# Redesigning an antibody against the Obg OCT domain: a worked series

Target, the OCT domain of GTPase Obg from Desulfitobacterium hafniense: TQASAPHRFELTREGDFFVVSGKEVEKHVQMTMFDREDGLYRFQNILKAMGIERALLDEGIKVGDKVRIAGIEFEWEE

Binder, an antibody Fv with a heavy chain (HC) and a light chain (LC), each numbered in sequence from its first residue: VH: EVQLVESGGGLVKPGGSLKLSCAASGFTFSSYDMSWVRQTPEKRLELVAHIFVDESIKYYPDTVKGRFTISRDNAKNTLYLQMSSLKSEDTAMYYCTRFESGDRVFDYWGQGTTLTVSS VL: DIVMTQSHKFMSTSVGDRVSITCKASQDIGDYLAWYQQRPGQSPKLLIYSASNRYTGVPDRFTGSGSGTDFTFTISSVQAEDLAVYYCQQGGYLPITFGGGTKLEIK

This is the structural model for those sequences.
């Protein structure tokens, strides 16, 4: 087993935004933009699988807070 | 019958701010992604902001990130672009565009509104 | 970002000639390739989507072909009103990017 996986993303704060960045995240954003139903569903599942959702919750994100992930901006909801 | 009419362009000093508007008619505005595309004096076309049908979801390329904010008011059939911290390289014709997501194209364009940032 | 290259910035032709304009993508974009016409003083207008499909109302003389990275836009018999700048655009990846444009001049 590996002692730990490399960080797949970075979580920072910029103004009012929780900011998630990293090359793997950027790749998935590039793939998801235009398929409104499939793309958003797939994007949400990737965020969960990569641990991004958990990291945001651990950092104290609340409903209505702003998130920026690789150029995509949205408001957090459950 | 689809019409997109931009307004709000003008002359601004570097560091300034300006808000563009786009009045839409002839289609169900709330059913389409919308974008702002600019054309530089060198005639290059660049996407500067995109807003999804889910209006809480937006996209900005790195060139304008943190400086531009796209928004929409579906009740008024109006698209907006709030621009701040303007730079001379933001000088361009700004087009309001309708985005057709299936084919990933800008199928309708307004006449454009000109922003000049004088250095 | 995906770079879209139109190798010729200008092309000169005569009414009735066949002309082809090329566009090359820096990565495989499948067939998410569009062509736009911008006549002097006007906004861009969509002509071709999905590499080869004509948009509604576009005359038959305008055609597109290619897939992956290499794309061609052809006007089979140039008309005087075809004086314009032609742009390609990829929709495969964010940010959506455009070629630098090819200005078609009519003698």
């Amino acid at each position: 087993t590996q002692a730990s996986a490399p960080h797949r993303f970075e979580l920072t704060r910029e103004g009012d935004f929780f900011v998630v960045s990293g090359k793997e995240v950027e790749k998935h954003v590039q793939m998801t933009m235009f398929d409104r139903e499939d793309g958003l569903y797939r994007f949400q599942n990737i965020l969960k699988a990569m641990g991004i959702e958990r990291a945001l919750l651990d950092e104290g994100i609340k409903v209505g807070d702003k998130v920026r992930i690789a150029g995509i901006e949205f408001e957090w909801e459950e | 019958e689809v019409q997109l009419v931009e307004s709000g362009g003008g002359l601004v000093k570097p560091g300034g701010s300006l808000k563009l508007s786009c009045a839409a008619s002839g289609f169900t505005f709330s059913s389409y992604d919308m974008s702002w595309v600019r054309q530089t004096p060198e005639k290059r076309l660049e996407l500067v902001a995109h807003i999804f049908v889910d209006e809480s979801i937006k996209y900005y390329p790195d060139t304008v990130k943190g400086r531009f904010t796209i928004s929409r008011d579906n009740a008024k059939n109006t698209l907006y672009l709030q621009m701040s911290s303007l730079k001379s390289e933001d000088t361009a014709m700004y087009y309001c565009t309708r985005f057709e997501s299936g084919d990933r194209v800008f199928d309708y364009w307004g006449q454009g509104t000109t922003l000049t940032v004088s250095s | 970002d995906i770079v879209m290259t139109q190798s010729h910035k200008f092309m000169s032709t005569s009414v009735g000639d066949r002309v082809s304009i090329t566009c090359k993508a820096s990565q495989d974009i499948g067939d998410y390739l569009a062509w736009y016409q911008q006549r002097p003083g006007q906004s861009p207008k969509l002509l071709i989507y999905s590499a080869s499909n004509r948009y509604t109302g576009v005359p038959d003389r305008f055609t597109g072909s290619g897939s992956g990275t290499d794309f061609t836009f052809t006007i089979s018999s140039v008309q005087a009103e075809d004086l314009a700048v032609y742009y390609c655009q990829q929709g495969g990846y964010l940010p959506i990017t455009f070629g630098g444009g090819t200005k078609l001049e009519i003698k």

All structures and outcomes here are computed, with binding effects predicted from modelled interfaces and nothing measured.

## 1. HC Ser101 and LC Ile96

Does tryptophan in place of HC Ser101 (CDR-H3), with valine in place of LC Ile96 (CDR-L3), make this binder a better binder?

Result: No, the prediction is a worse one, and the starting design stays as the template. There, HC Ser101 only grazes target Phe34 and Arg36, while LC Ile96 rests against Phe34. The mutant is not modelled confidently at either position, so its new contacts cannot be read. Tryptophan's bulk may be hard to fit where a small serine sat, but the pair is not separated.

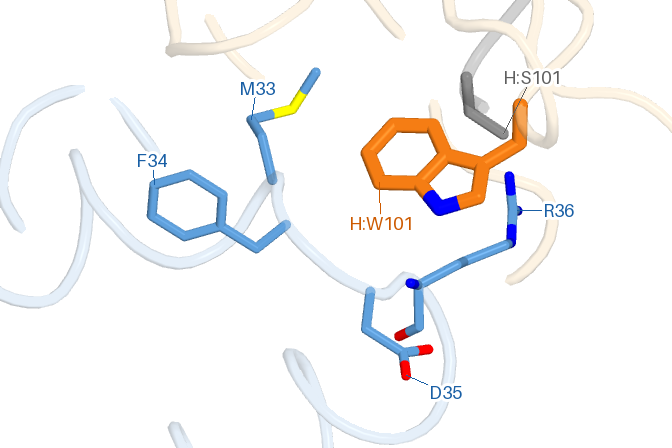
Tryptophan in place of HC Ser101, with the old side chain in gray, the new one in orange and target Met33, Phe34, Asp35 and Arg36 in blue. In every panel, a dashed line is a polar contact in that particular model; the description keeps to bonds found in a majority of the models.

## 2. LC Tyr93

Can you please tell me, is the mutant with isoleucine in place of LC Tyr93 (CDR-L3) better, worse, or the same as the template for binding the target?

Result: About the same, by prediction, so the template is kept. LC Tyr93 has only light contact with target Gln30, and isoleucine sits more fully against it. HC His50 also gains contact with Phe34, and LC Leu94 with Gln30. These additions bring no predicted benefit, perhaps because a greasy side chain gains little from a polar glutamine.

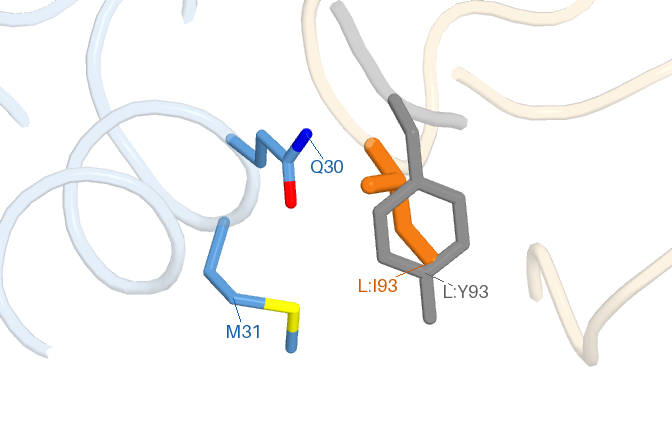
Isoleucine in place of LC Tyr93, shown with target Gln30 and Met31.

## 3. HC Ile57 and HC Ser101

Tell me if valine in place of HC Ile57 (CDR-H2), together with threonine in place of HC Ser101 (CDR-H3), compromises binding.

Result: It doesn't; predicted binding is about unchanged, and the template stays. HC Ile57 rests on target Leu40. Valine gives up that contact for light touches on Met33, Ile72, Glu73 and Phe74. Threonine grazes Phe34 and Arg36 just as serine does. Both replacements stay close to the originals in size and character, which may be why little changes.

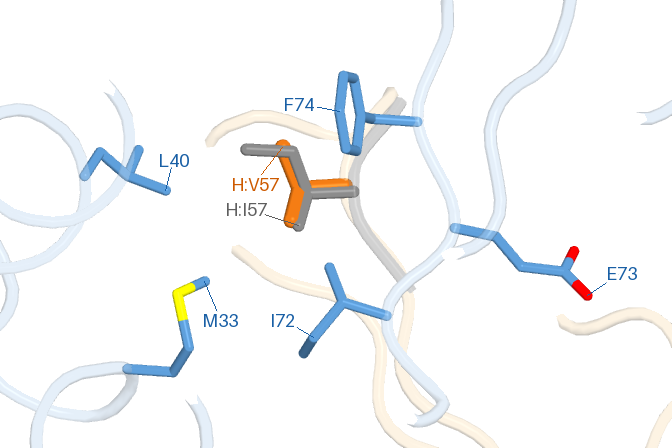
Valine in place of HC Ile57, shown with target Met33, Leu40, Ile72, Glu73 and Phe74.

## 4. HC Asp33 and HC Ser56

Is the interaction with the target likely to be reinforced by asparagine in place of HC Asp33 (CDR-H1) and asparagine in place of HC Ser56 (CDR-H2)?

Result: Yes, likely reinforced: the mutant is predicted better and becomes the template. HC Asp33 has no steady target contact, and Asn33 adds only a light touch on Phe34. The larger change is at position 56. Serine merely grazes Glu73, Phe74 and Glu75, whereas Asn56 lies against Phe74 and Glu75, and its side chain hydrogen-bonds to the backbone of Glu75 and to Glu77. A polar amide plausibly suits this acidic edge, though the two replacements are not tested apart.

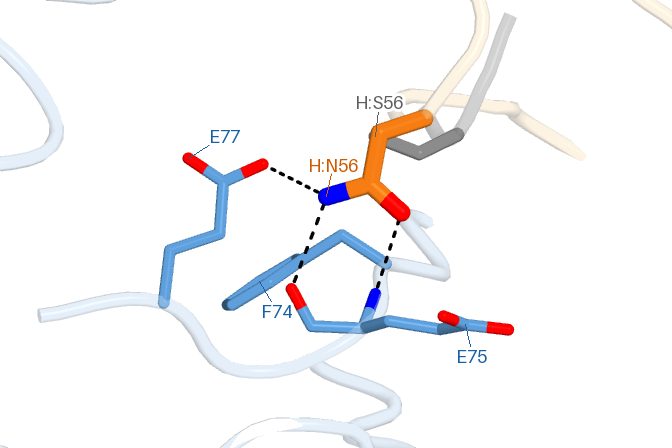
Asparagine in place of HC Ser56, shown with target Phe74, Glu75 and Glu77.

## 5. HC Ile57

Should I expect tyrosine in place of HC Ile57 (CDR-H2) to boost binding?

Result: Yes, a boost is predicted, and the mutant becomes the template. Isoleucine reaches only target Leu40. Tyr57 covers Leu40, Phe43 and Phe74 and hydrogen-bonds to Gln44. This replacement stands alone, so the predicted gain belongs to it. A broad aromatic ring with a polar hydroxyl probably suits a greasy patch beside a glutamine.

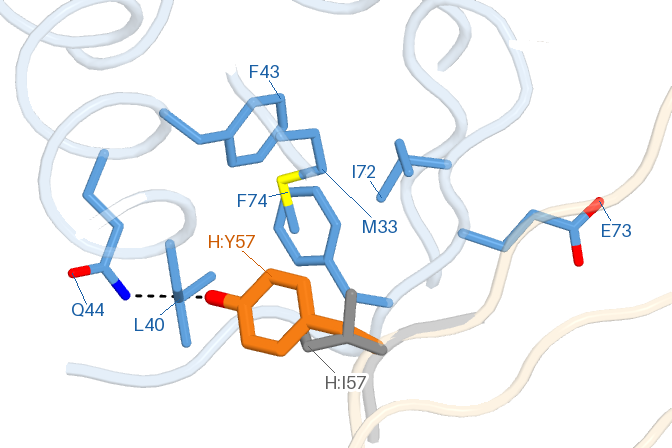
Tyrosine in place of HC Ile57, shown with target Met33, Leu40, Phe43, Gln44, Ile72, Glu73 and Phe74.

## 6. HC Asn56 and HC Arg104

What happens to binding if we go with serine in place of HC Asn56 (CDR-H2) and phenylalanine in place of HC Arg104 (CDR-H3)?

Result: Binding is predicted to get far weaker, so the template stays. Asn56 brings its hydrogen bonds to Glu75 and Glu77; Arg104 rests on target Phe34 and forms a salt bridge with Asp35. Neither new side chain is placed with confidence. Phenylalanine cannot replace arginine's charge, which may contribute, but the loss cannot be divided between the two positions.

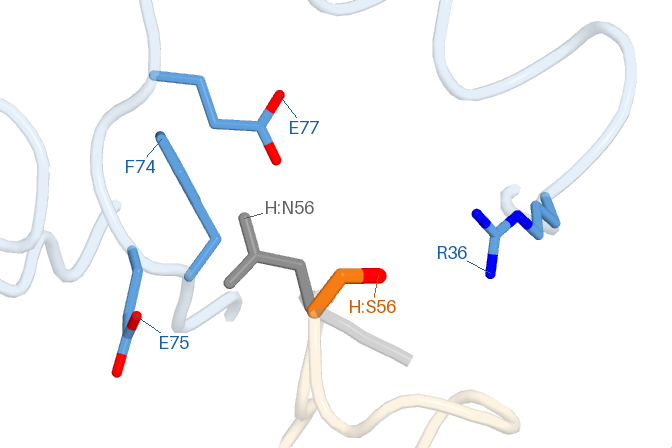
Serine in place of HC Asn56, shown with target Arg36, Phe74, Glu75 and Glu77.

## 7. HC Asn56 and HC Arg104, again

Does leucine in place of HC Asn56, with tyrosine in place of HC Arg104, make this binder a better binder?

Result: No, a far worse one is predicted, and the template is unchanged. The same contacts are at stake: Asn56 with Phe74, Glu75 and Glu77, and Arg104 with Phe34 and Asp35. Again the model gives no trustworthy placement for either replacement. Leucine has no polar group to make asparagine's hydrogen bonds, and tyrosine lacks arginine's positive charge; either could matter.

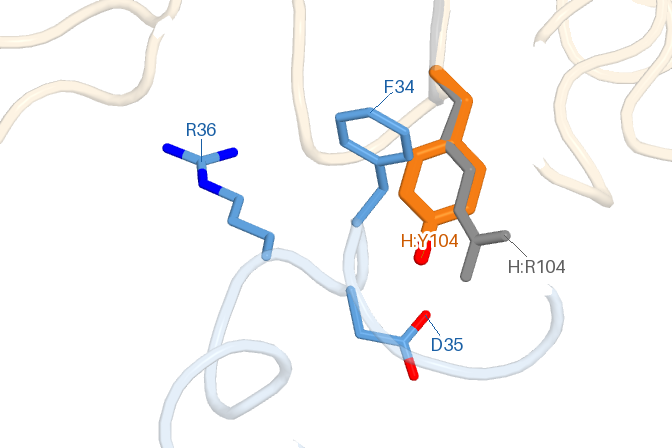
Tyrosine in place of HC Arg104, laid onto the earlier design's pose, with target Phe34, Asp35 and Arg36.

## 8. HC Asn33 and LC Tyr93

Can you please tell me, is the mutant with leucine in place of HC Asn33 (CDR-H1) and methionine in place of LC Tyr93 (CDR-L3) better, worse, or the same as the template for binding the target?

Result: Better, by prediction, and it becomes the template. The contacts do not explain why. Leu33 has no steady target contact where Asn33 grazed Phe34, and Met93 keeps Gln30 but leaves Met31. Elsewhere, HC Tyr32 gains Arg36 and Tyr57 gains Ile72, while Tyr57 loses its hydrogen bond to Gln44. Which replacement helps remains open.

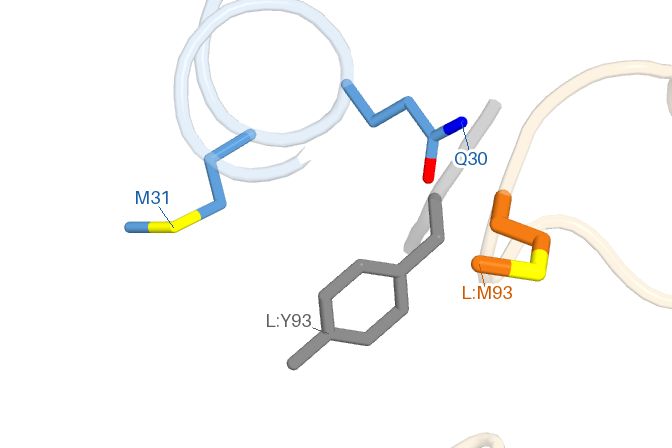
Methionine in place of LC Tyr93, shown with target Gln30 and Met31.

## 9. HC Phe52 and LC Met93

Tell me if tryptophan in place of HC Phe52 (CDR-H2), with isoleucine in place of LC Met93 (CDR-L3), compromises binding.

Result: Yes, binding is predicted to be badly compromised, and the template stays. Locally this is surprising. Trp52 keeps Phe52's contacts with target Met33 and Ile72, adds Leu40, and hydrogen-bonds to the backbone of Met33; Ile93 still rests on Gln30. Farther off, HC Glu100 loses its salt bridge with Arg36, and HC Tyr32 leaves Arg36 too. Losing that charge pairing may contribute, but the contacts do not fully account for so large a drop.

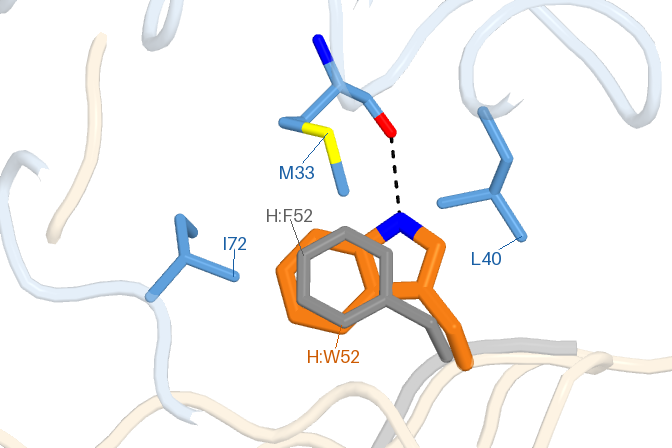
Tryptophan in place of HC Phe52, shown with target Met33, Leu40 and Ile72.

## 10. HC Tyr32 and HC Tyr57

Is the interaction with the target likely to be reinforced by aspartate in place of HC Tyr32 (CDR-H1) and lysine in place of HC Tyr57 (CDR-H2)?

Result: No, it is likely undermined, with a far worse prediction; the template is kept. Tyr32 rests on target Arg36, and Asp32 makes no steady contact. Tyr57 covers Leu40, Phe43, Ile72 and Phe74, of which Lys57 keeps only Leu40 and Phe74. A charged side chain is probably a poor match for this greasy patch, though the share of each replacement is unknown.

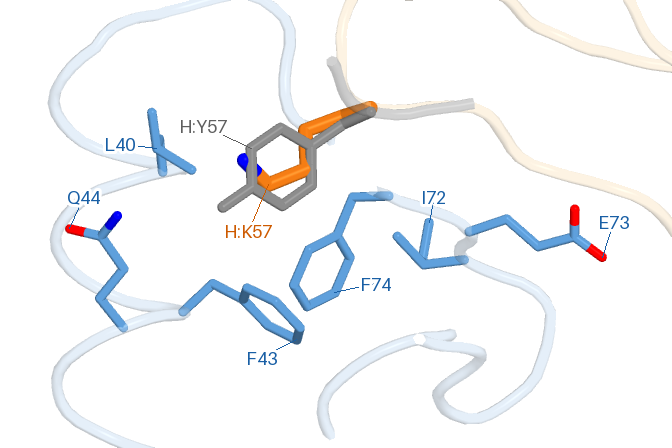
Lysine in place of HC Tyr57, shown with target Leu40, Phe43, Gln44, Ile72, Glu73 and Phe74.

## 11. HC Phe99 and HC Ser101

Should I expect leucine in place of HC Phe99 and proline in place of HC Ser101, both in CDR-H3, to boost binding?

Result: Yes, a boost is predicted, and the mutant becomes the template. Leu99 and Pro101 both still rest on target Phe34, although serine's hydrogen bond to the Phe34 backbone is gone. HC Asp103 gains a salt bridge with Arg36, while HC Tyr32 leaves Arg36 and HC Lys65 leaves Arg68. The new pairing of opposite charges may help, but the replacements are not separated.

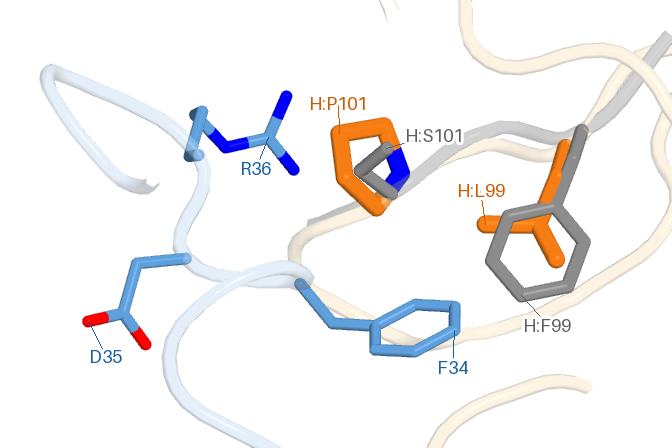
Proline in place of HC Ser101 and leucine in place of HC Phe99, shown with target Phe34, Asp35 and Arg36.

## 12. HC Asn56 and HC Arg104, once more

What happens to binding if we go with methionine in place of HC Asn56 and leucine in place of HC Arg104?

Result: It is predicted to become far weaker, and the template stays. Asn56 still holds Glu75 and Glu77 through hydrogen bonds; Arg104 now lies against target Met31 and Phe34. The mutant's contacts at both positions are too uncertain to read. Both replacements swap a polar side chain for a greasy one, a plausible but unproven cause.

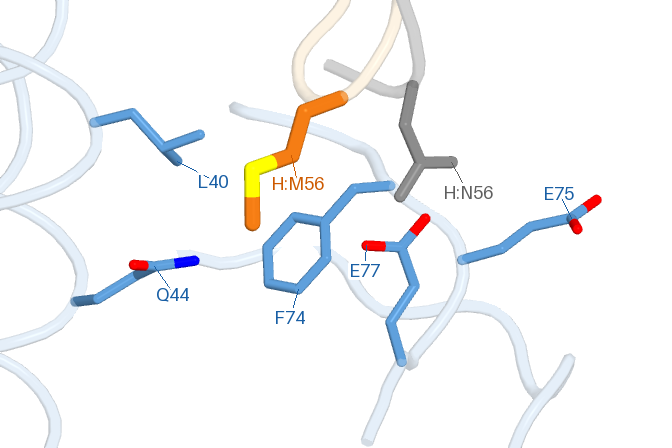
Methionine in place of HC Asn56, laid onto the earlier design's pose, with target Leu40, Gln44, Phe74, Glu75 and Glu77.

## 13. HC Asn56 and HC Tyr57

Does serine in place of HC Asn56, with isoleucine in place of HC Tyr57, make this binder a better binder?

Result: No, a far worse one is predicted, and the template holds. Ser56 only grazes the strand that Asn56 hydrogen-bonds to. Ile57 keeps target Met33 and Leu40 but loses Phe43, Ile72 and Phe74. HC Leu33, His50 and Phe52 also leave Phe34. Smaller side chains probably cover less of the surface here.

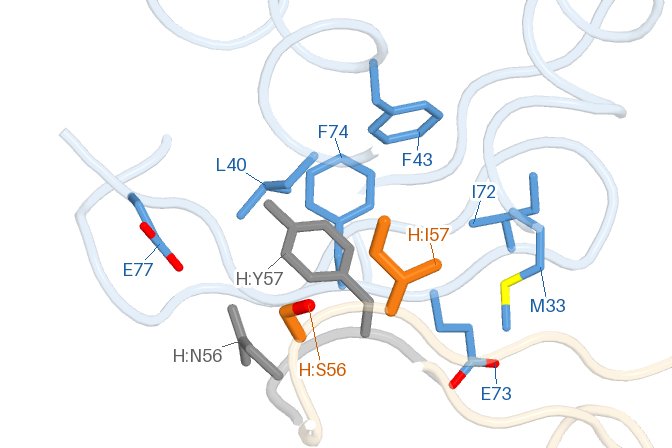
Isoleucine in place of HC Tyr57 and serine in place of HC Asn56, shown with target Met33, Leu40, Phe43, Ile72, Glu73, Phe74 and Glu77.

## 14. HC Phe52 and LC Leu94

Can you please tell me, is the mutant with alanine in place of HC Phe52 (CDR-H2) and histidine in place of LC Leu94 (CDR-L3) better, worse, or the same as the template for binding the target?

Result: Far worse, by prediction, so the template is kept. Phe52 rests on target Met33, Phe34 and Ile72; Ala52 has no steady contact. His94 keeps a backbone hydrogen bond to Gln30 and its side chain gains one to the Thr32 backbone, but leucine's contacts with Met31 and Phe34 go. The whole pose shifts. Losing a large aromatic side chain is a likely factor, though not an isolated one.

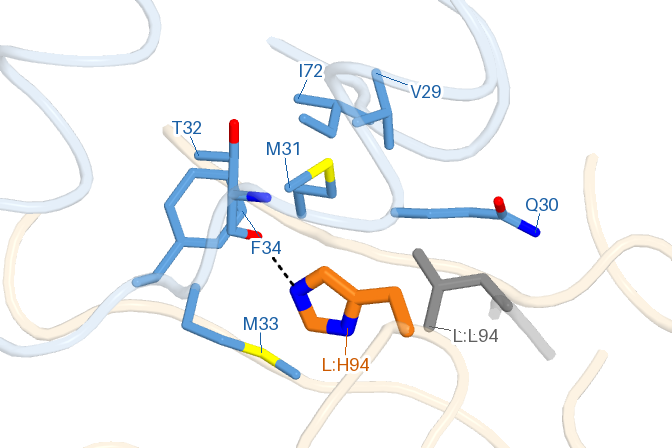
Histidine in place of LC Leu94, shown with target Val29, Gln30, Met31, Thr32, Met33, Phe34 and Ile72.

## 15. HC Tyr57 and HC Arg104

Tell me if leucine in place of HC Tyr57 (CDR-H2), with glycine in place of HC Arg104 (CDR-H3), compromises binding.

Result: Yes, predicted binding is severely compromised, and the template stands. Leu57 keeps most of tyrosine's contacts, losing only target Phe43. Gly104 loses Met31 and Phe34 altogether, and LC Leu94 no longer hydrogen-bonds to Gln30. Glycine has no side chain to cover the surface, which may weigh heavily, but the two effects remain mixed.

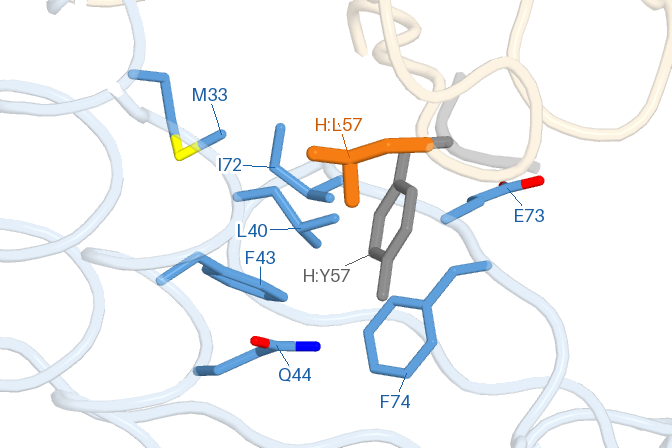
Leucine in place of HC Tyr57, shown with target Met33, Leu40, Phe43, Gln44, Ile72, Glu73 and Phe74.

## The final design

The best design overall is the mutant from section 11, predicted to be far better than the starting one: VH: EVQLVESGGGLVKPGGSLKLSCAASGFTFSSYLMSWVRQTPEKRLELVAHIFVDENYKYYPDTVKGRFTISRDNAKNTLYLQMSSLKSEDTAMYYCTRLEPGDRVFDYWGQGTTLTVSS VL: DIVMTQSHKFMSTSVGDRVSITCKASQDIGDYLAWYQQRPGQSPKLLIYSASNRYTGVPDRFTGSGSGTDFTFTISSVQAEDLAVYYCQQGGMLPITFGGGTKLEIK

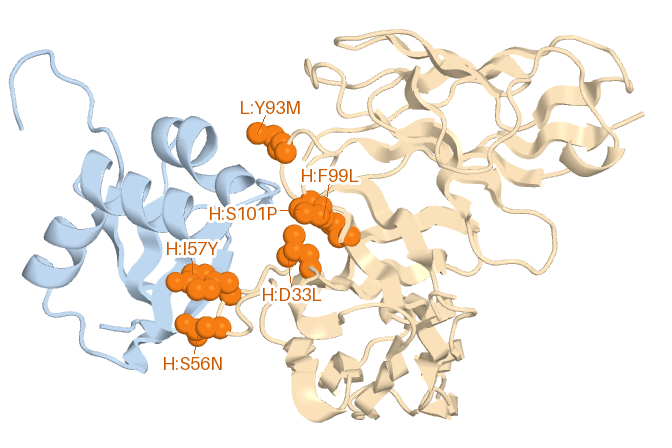
The whole final complex, with the target in pale blue, the binder in pale orange and the side chains that differ from the start as orange spheres.

## What this target wants from a binder

The predictions favor a broad aromatic side chain at HC 57, over the greasy patch of target Met33, Leu40, Phe43, Ile72 and Phe74. Tyrosine's gain there is the clearest lesson, because it was tested alone. Lysine, isoleucine and leucine all appear in far worse mutants, though always with a partner.

Next door, HC 56 favors asparagine, a polar side chain able to hydrogen-bond along Glu75 and Glu77. Serine, leucine and methionine are best avoided there, with the same caution about partners. HC 52 favors phenylalanine: both alanine and the larger tryptophan come with steep predicted losses.

Around target Phe34, HC 104 favors arginine, since phenylalanine, tyrosine, leucine and glycine all coincide with large losses, never alone. Compact side chains, leucine at HC 99 and proline at HC 101, do well as a pair, while tryptophan at HC 101 is a risk. Acidic HC Glu100 and Asp103 suit target Arg36. Leucine at HC 33 and LC 94 is worth keeping, on thinner evidence. LC 93 looks tolerant, as isoleucine alone changes little.